This document concerns binders to the antibiotic biosynthesis monooxygenase.

Target sequence: MRAMTVVKFKPKPGMEEEFEALYKSLKREFDGLRRMSLVKSTDGGYFGVGEWDSFDHLVAARQAMQDNLDKFRHTLSSFSEDMGVTDAMSGNVAFRWKFDGAVNGQ
Starting binder sequence: MDFSGLSREEKTAVYEELAEQIFALARRVRNRSDNPEDRAFARVVLRPGRIMLASDEELQKLLDKLQRLAAELQ

Folding the sequences together gives this model.
Amino acid sequence: MRAMTVVKFKPKPGMEEEFEALYKSLKREFDGLRRMSLVKSTDGGYFGVGEWDSFDHLVAARQAMQDNLDKFRHTLSSFSEDMGVTDAMSGNVAFRWKFDGAVNGQ
Amino acid sequence: MDFSGLSREEKTAVYEELAEQIFALARRVRNRSDNPEDRAFARVVLRPGRIMLASDEELQKLLDKLQRLAAELQ
């Protein structure tokens, strides 16, 4: 069953470009990772979206994702004193719709 | 404690043990605390995936806080 995670980041003021550059430069050679996007929100925050072959693949990748985070952690503000520099949510994909983009190619 | 020699698989096992303790304490605080702020904190900790990217230091701080909150339960 496919899994997804969403991770919010809040770059420090003035470090947004450095955060993006570091985030883009990191290799993500994780077993079961199918796609990943970084989304810039209108409030200046970011969230990364990852899709995985299974929740187990996501869990197995935890330490590698931590190693990557350590390389750009210095660009991030904490969300709270207690919860650190990420705000994440994960789960199994209950449904996935596929849309035929070729229909719009007329 | 020195974890510098651990493989990624061994670090994952350490994470799973810490997370299990954190979740058990968070459930007790969510279910038993009379303090609404503490219950809200526990609910955030229990959100699926919330702590998965927490550093070892961040995990230890969470565990220490939840241990204190759980010790205050009647």

All structures and binding outcomes below were predicted by computation, and none was measured in a laboratory.

## Mutant 1: p.Met52Phe

Met52 sat in the loop between the binder's second and third helices. Its side chain lay against the target's Leu58 and Arg62, and its backbone hydrogen-bonded to Arg62. The substitution exchanged a flexible nonpolar side chain for an aromatic one.

The modelled interface improved, and p.Met52Phe was carried into the parent sequence. Phe52 kept both earlier neighbours and the backbone hydrogen bond, and it also reached the target's Val59. The broader nonpolar contact probably accounted for the gain.

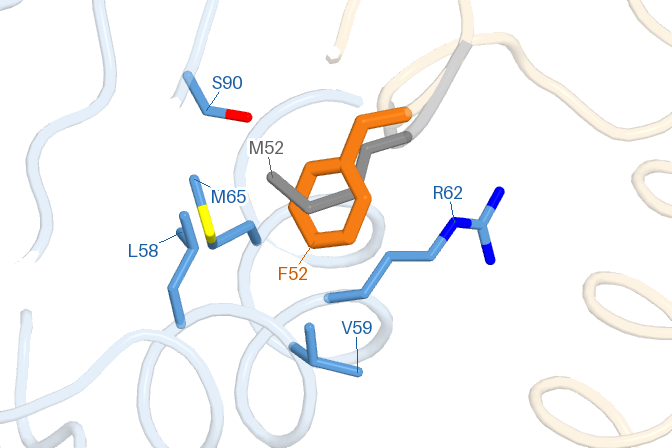
Close-up of p.Met52Phe with the target's Leu58, Val59, Arg62, Met65 and Ser90; the old side chain is gray, the new one orange and the target's residues blue. Only one of the repeated predictions is pictured each time, with dashes for its possible hydrogen bonds; the discussion ignores those that don't recur across predictions.

## Mutant 2: p.Tyr15Trp/p.Phe52Tyr/p.Leu53Ala

Three binder residues changed together. Tyr15, on the first helix, rested against the target's Arg62. Phe52 covered Leu58, Val59 and Arg62. Its loop neighbour Leu53 contacted the target's Val7, Met65 and Thr86, with a backbone hydrogen bond to Gln66.

Predicted affinity was far lower than for the parent sequence, which stayed unchanged. The model did not settle on a reliable binding arrangement, so no new contacts could be read. Trimming Leu53 to alanine removed nonpolar bulk and may have contributed, but the three effects could not be separated.

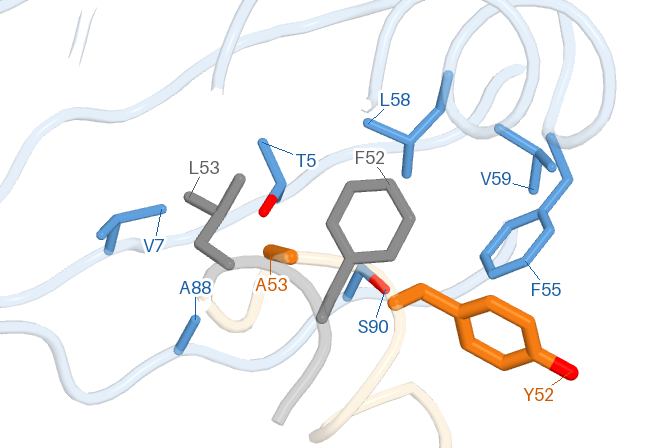
Close-up of p.Phe52Tyr and p.Leu53Ala with the target's Thr5, Val7, Phe55, Leu58, Val59, Ala88 and Ser90.

## Mutant 3: p.Asn31Asp

Asn31 lay on the binder's first helix and had no lasting contact with the target. The substitution replaced a neutral polar side chain with a negatively charged one of similar size.

Computed binding was essentially unchanged, and the parent sequence was retained. Asp31 made no steady target contact either, which fits the flat result: the new charge had no close partner on the target.

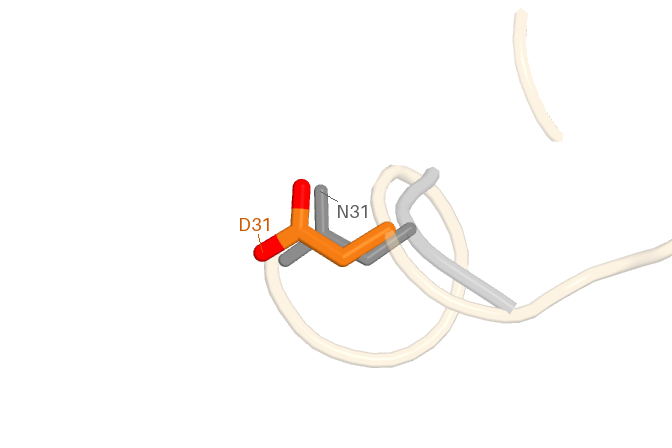
Close-up of p.Asn31Asp, with no target residue close enough to be drawn.

## Mutant 4: p.Leu53His/p.Glu58Gln/p.Leu62Phe

Leu53 contributed the nonpolar loop contacts with the target's Val7, Met65 and Thr86. On the third helix, Glu58 formed a salt bridge with the target's Arg73, touched Gly84 and hydrogen-bonded through its side chain to the backbone of Val85. Leu62, further along that helix, only grazed Asp82 and Met83.

This mutant ranked far lower, so none of its substitutions was kept. Again, the predicted pose was too uncertain for contacts to be assigned. Histidine is more polar than leucine, and glutamine lacks the charge needed for a salt bridge; either change could have hurt, but the combination hid their separate shares.

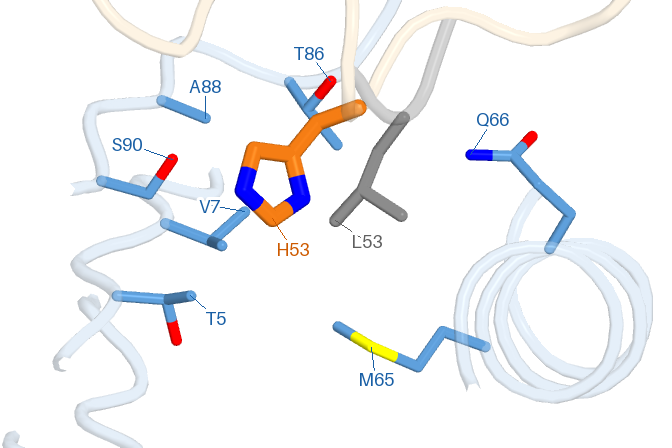
Close-up of p.Leu53His with the target's Thr5, Val7, Met65, Gln66, Thr86, Ala88 and Ser90.

## Mutant 5: p.Phe41Asn

Phe41, on the binder's second helix, lay against the target's Asp82 and Met83. Here it was replaced alone, by a smaller, polar asparagine.

The substitution was predicted to diminish binding, and the parent sequence kept Phe41. Asn41 had no steady contact with the target. The likely reason was the loss of nonpolar surface beside Met83, which a short polar side chain could not replace.

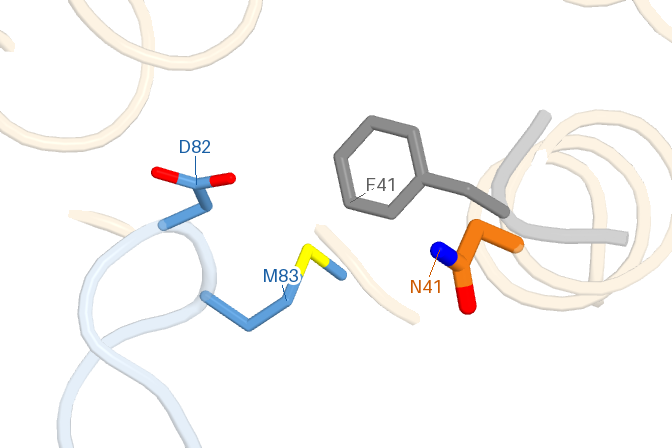
Close-up of p.Phe41Asn with the target's Asp82 and Met83.

## Mutant 6: p.Arg8Asp/p.Lys11Arg/p.Ala54Met

Arg8, near the start of the first helix, touched the target's Gln63 and Ala64 and formed a salt bridge with Asp67. One turn along, Lys11 rested on Gln63. Ala54, in the loop before the third helix, offered backbone hydrogen bonds to Arg62 and Gln66, while its small side chain added no listed contact.

Computed binding went up, and all three substitutions entered the parent sequence. Asp8 retained only the Gln63 contact, but Arg11 now paired with Asp67. Met54 kept both backbone hydrogen bonds and reached the target's Met83, which the binder's Leu62 also began to touch. Added nonpolar contact around Met83 was a plausible source of the gain, though the joint test credited no single substitution.

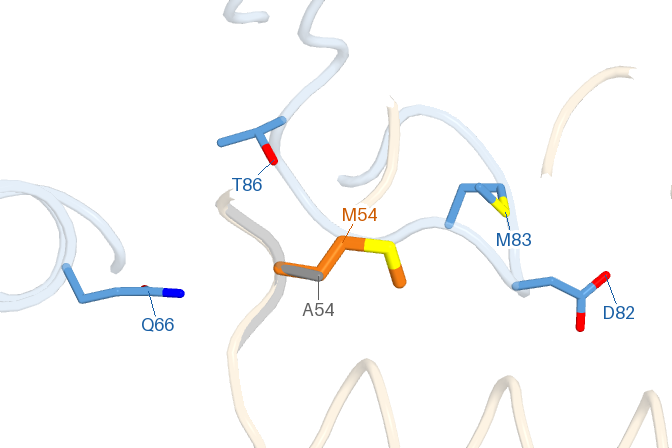
Close-up of p.Ala54Met with the target's Gln66, Asp82, Met83 and Thr86.

## Mutant 7: p.Ala19Ser

Ala19 sat on the first helix without a steady target contact. Serine added a small polar group there.

The mutant ranked level with the parent sequence, and the substitution was not adopted. Ser19 also stayed clear of the target. A small change away from the interface would be expected to matter little.

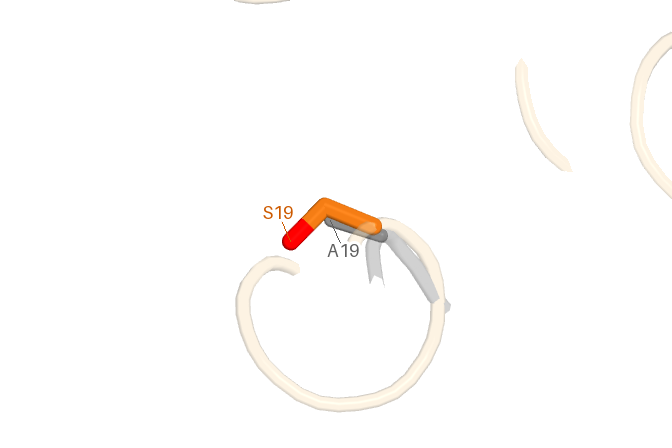
Close-up of p.Ala19Ser, with no target residue close enough to be drawn.

## Mutant 8: p.Phe41Leu

This substitution returned to Phe41 and its contacts with the target's Asp82 and Met83. Leucine is smaller and not aromatic, but it is still nonpolar.

Predicted affinity held steady, and Phe41 remained in the parent sequence. Leu41 preserved both contacts. Nearby, the binder's Val44 gained contact with Met83, while Arg47 lost its contact with Met89. Taken with the asparagine result, this suggested that nonpolar character mattered more here than an aromatic ring.

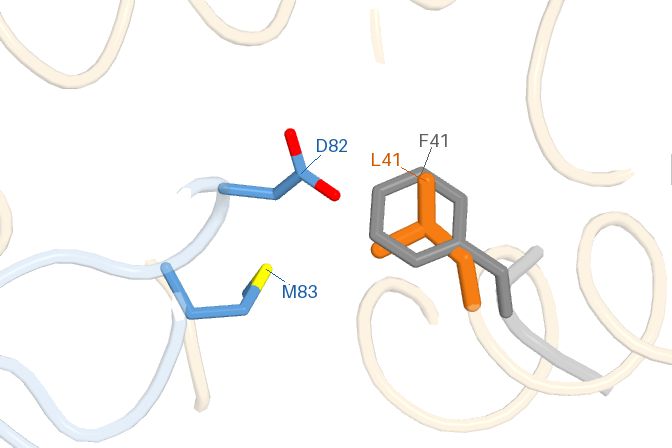
Close-up of p.Phe41Leu with the target's Asp82 and Met83.

## Mutant 9: p.Phe23His

Phe23, on the first helix, had no steady contact with the target. Histidine kept an aromatic ring but made it more polar.

The modelled interface neither improved nor deteriorated appreciably, so the parent sequence stood. His23 did not touch the target. The binder's Arg47 lost its contact with Met89, as it had with Leu41, again without a clear change in predicted binding.

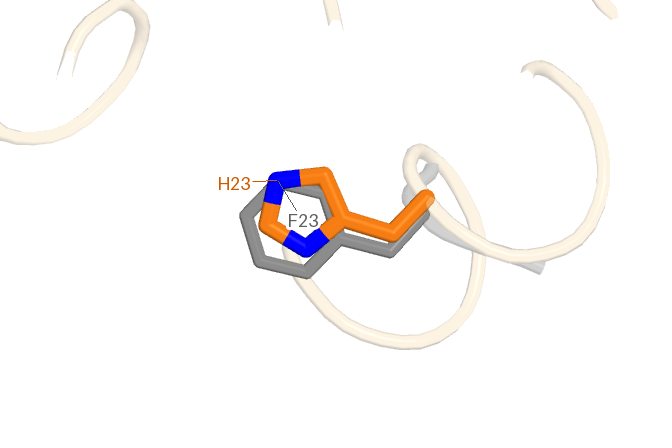
Close-up of p.Phe23His, with no target residue close enough to be drawn.

## Mutant 10: p.Ser4Thr/p.Ser7Thr/p.Glu57Pro

Ser4 and Ser7 lay in the loop leading into the first helix, and Glu57 was near the beginning of the third. None had a steady target contact. The threonines were modest enlargements; proline was the more drastic change, since it can disturb a helix.

Computed binding stayed about where it was, and none of the three was retained. The new residues also made no steady contact with the target. Their distance from it probably explained the small net effect, although a joint test could have concealed opposing contributions.

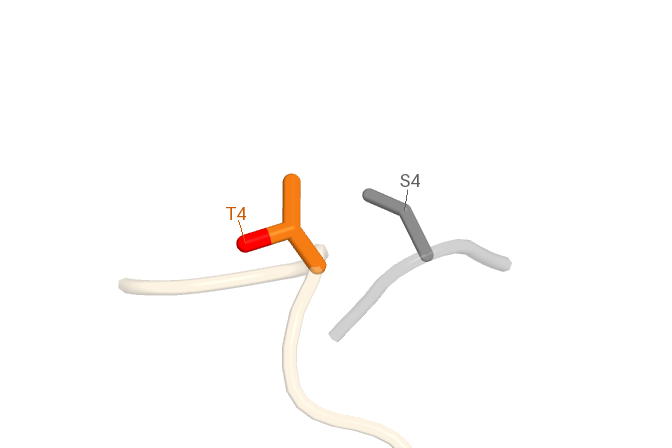
Close-up of p.Ser4Thr, with the old binder laid onto the new pose and no target residue close enough to be drawn.

## Mutant 11: p.Arg11Lys/p.Glu17Ser/p.Arg28Ala

Arg11 touched the target's Gln63 and formed the salt bridge with Asp67. Glu17 and Arg28, also on the first helix, had no steady target contacts. The mutant restored lysine at position 11 and removed a charge at each of the other two positions.

It ranked about equal to the parent sequence, which was left as it was. Lys11 still met Gln63 but no longer paired with Asp67; Ser17 and Ala28 remained out of contact. The salt bridge therefore seemed to add little in this model, unless the other substitutions masked its loss.

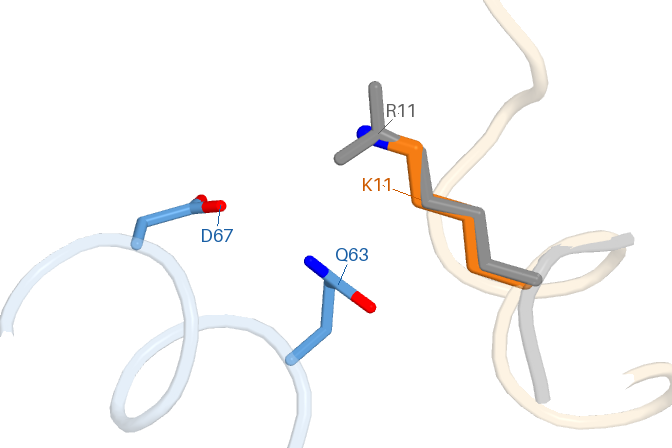
Close-up of p.Arg11Lys with the target's Gln63 and Asp67.

## Mutant 12: p.Phe41Tyr/p.Arg50Tyr/p.Leu53Tyr

Three tyrosines were introduced at once. Phe41 contacted Asp82 and Met83. Arg50, in the loop after the second helix, formed a salt bridge with the target's Asp87, touched Met83, and hydrogen-bonded to the backbones of Thr86 and Ala88. Leu53 filled its place by Val7, Met65 and Thr86.

Together they were predicted to diminish binding, and the parent sequence was kept. Tyr41 and Tyr53 retained their predecessors' contacts and added hydrogen bonds, to the backbone of Asp82 and to Thr5 respectively. Tyr50 still touched Met83 and Asp87 but lost the salt bridge. Missing positive charge beside Asp87 was a plausible cause, though not an isolated one; contacts from the binder's Val45 and Leu62 to Met83 also disappeared.

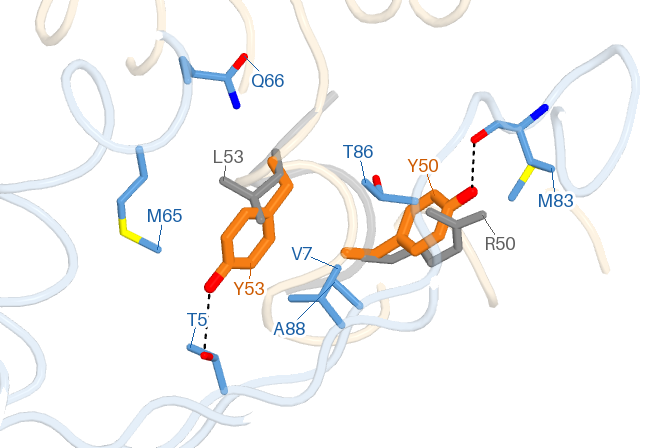
Close-up of p.Leu53Tyr and p.Arg50Tyr with the target's Thr5, Val7, Met65, Gln66, Met83, Thr86 and Ala88.

## Mutant 13: p.Arg50Thr/p.Met54Tyr/p.Glu58Ile

Arg50 supplied the salt bridge to Asp87, Met54 the contact with Met83 and backbone hydrogen bonds to Arg62 and Gln66, and Glu58 the salt bridge to Arg73. The mutant removed both charged side chains and put an aromatic residue between them.

The modelled interface deteriorated severely, and nothing was carried forward. Thr50 kept only a side-chain hydrogen bond to the backbone of Ala88. Tyr54 preserved the backbone hydrogen bonds and touched Met83 and Gly84, whereas Ile58 made only marginal contacts. Losing two salt bridges probably outweighed what Tyr54 gained, but the individual effects remained unresolved.

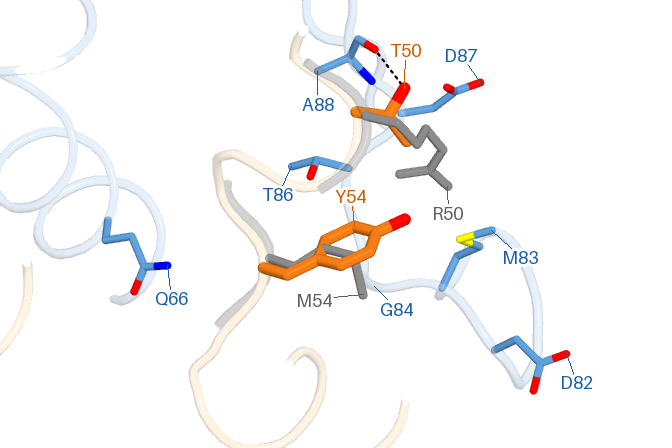
Close-up of p.Met54Tyr and p.Arg50Thr with the target's Gln66, Asp82, Met83, Gly84, Thr86, Asp87 and Ala88.

## Mutant 14: p.Tyr15Asp/p.Val44Trp/p.Ser55His

Tyr15 rested on the target's Arg62. Val44, on the second helix, came only marginally near Met83, and Ser55, in the loop before the third helix, skirted Gln66 and Arg73. The substitutions placed a negative charge at the first position and much larger side chains at the others.

Predicted affinity was much lower, leaving the parent sequence in place. No dependable pose emerged, so the contacts could not explain the drop. Crowding by the bulkier residues was possible, but the test did not identify which change was responsible.

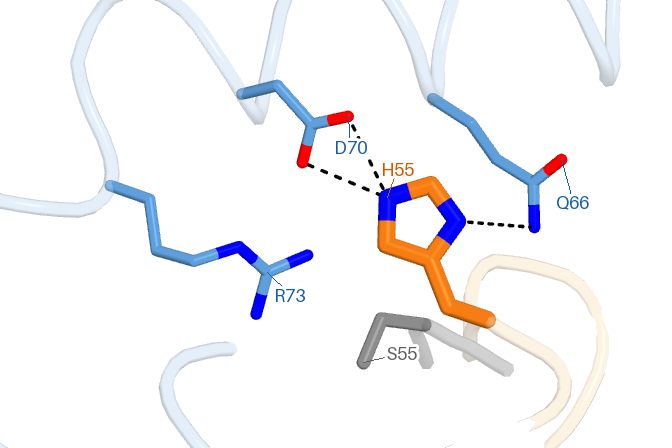
Close-up of p.Ser55His with the target's Gln66, Asp70 and Arg73.

## Mutant 15: p.Arg50Glu

Arg50 was now changed alone. Its positive side chain paired with the target's Asp87, touched Met83 and hydrogen-bonded to the backbone of Thr86. Glutamate reversed the charge.

Computed binding went down sharply, and Arg50 stayed in the parent sequence. Glu50 still met Met83 and the backbone of Ala88, but its negative charge lay close to that of Asp87. Repulsion in place of attraction was the likely reason. The binder's Arg47 and Leu53 also lost some of their contacts.

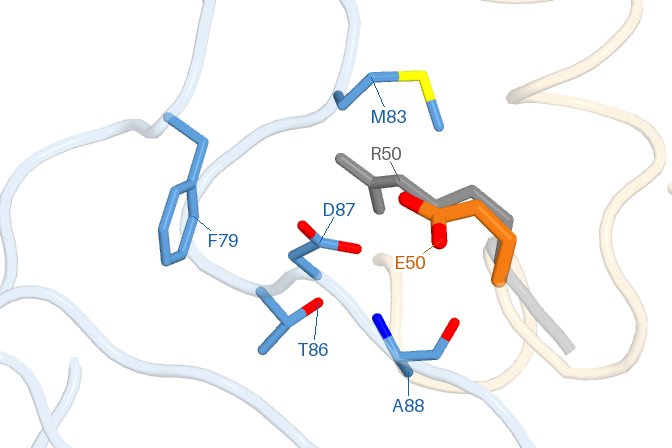
Close-up of p.Arg50Glu with the target's Phe79, Met83, Thr86, Asp87 and Ala88.

## Mutant 16: p.Asp56Leu

Asp56 stood at the start of the third helix and made only slight contact with the target's Arg62. Leucine replaced its negative charge with a nonpolar side chain.

This substitution was predicted to boost binding, and it joined the parent sequence. Leu56 touched Arg62 as lightly as Asp56 had, and Met54 lost its backbone hydrogen bond to Gln66. The contacts did not explain the improvement.

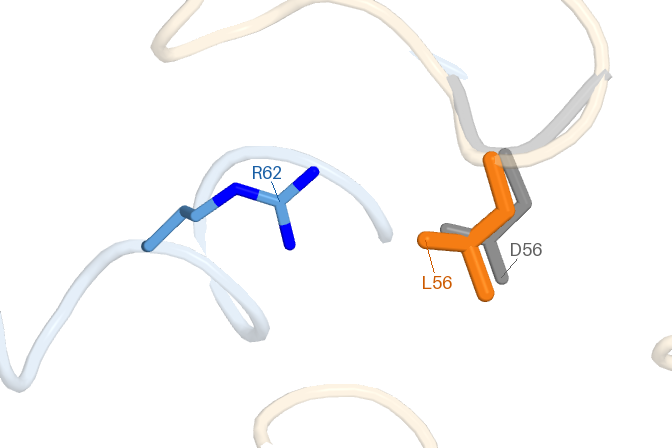
Close-up of p.Asp56Leu with the target's Arg62.

## The overall best design

The last mutant was the overall best, ranking far higher than the starting binder in the predictions. It carried p.Arg8Asp, p.Lys11Arg, p.Met52Phe, p.Ala54Met and p.Asp56Leu.

Final binder sequence: MDFSGLSDEERTAVYEELAEQIFALARRVRNRSDNPEDRAFARVVLRPGRIFLMSLEELQKLLDKLQRLAAELQ

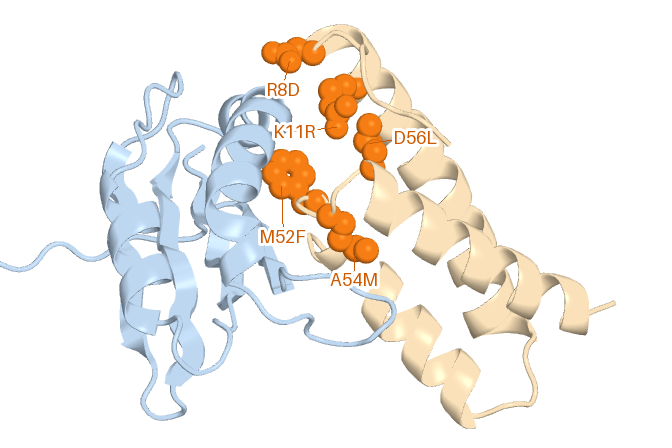
The whole final complex, with the target pale blue, the binder pale orange and the side chains that differ from the start shown as orange spheres.

## What this target wants from a binder

The predictions favored a positively charged residue at binder position 50, facing the target's Asp87. Reversing that charge alone was strongly unfavorable, and both mutants with neutral replacements also ranked lower, though alongside other changes. Arg47 was never varied, but it paired with the same aspartate in the final model.

Position 41 favored a nonpolar side chain against Met83: phenylalanine and leucine ranked alike, while asparagine ranked lower. Position 52 favored phenylalanine over methionine beside Leu58, Val59 and Arg62. Leucine at 53 and glutamate at 58, opposite Arg73, appeared worth keeping, but their replacements were tested only in combinations. The same doubt applied to Tyr15 and to the benefit of Met54.

At position 11, the salt bridge to Asp67 looked dispensable; it was also absent from the final model, where Asp8 lay close to that like-charged residue. Leu56 was favored for reasons the contacts did not show. The clearest thing to avoid was negative charge facing Asp87, followed by a small polar residue against Met83. Changes at positions without steady target contact, such as 19, 23 and 31, offered little predicted return.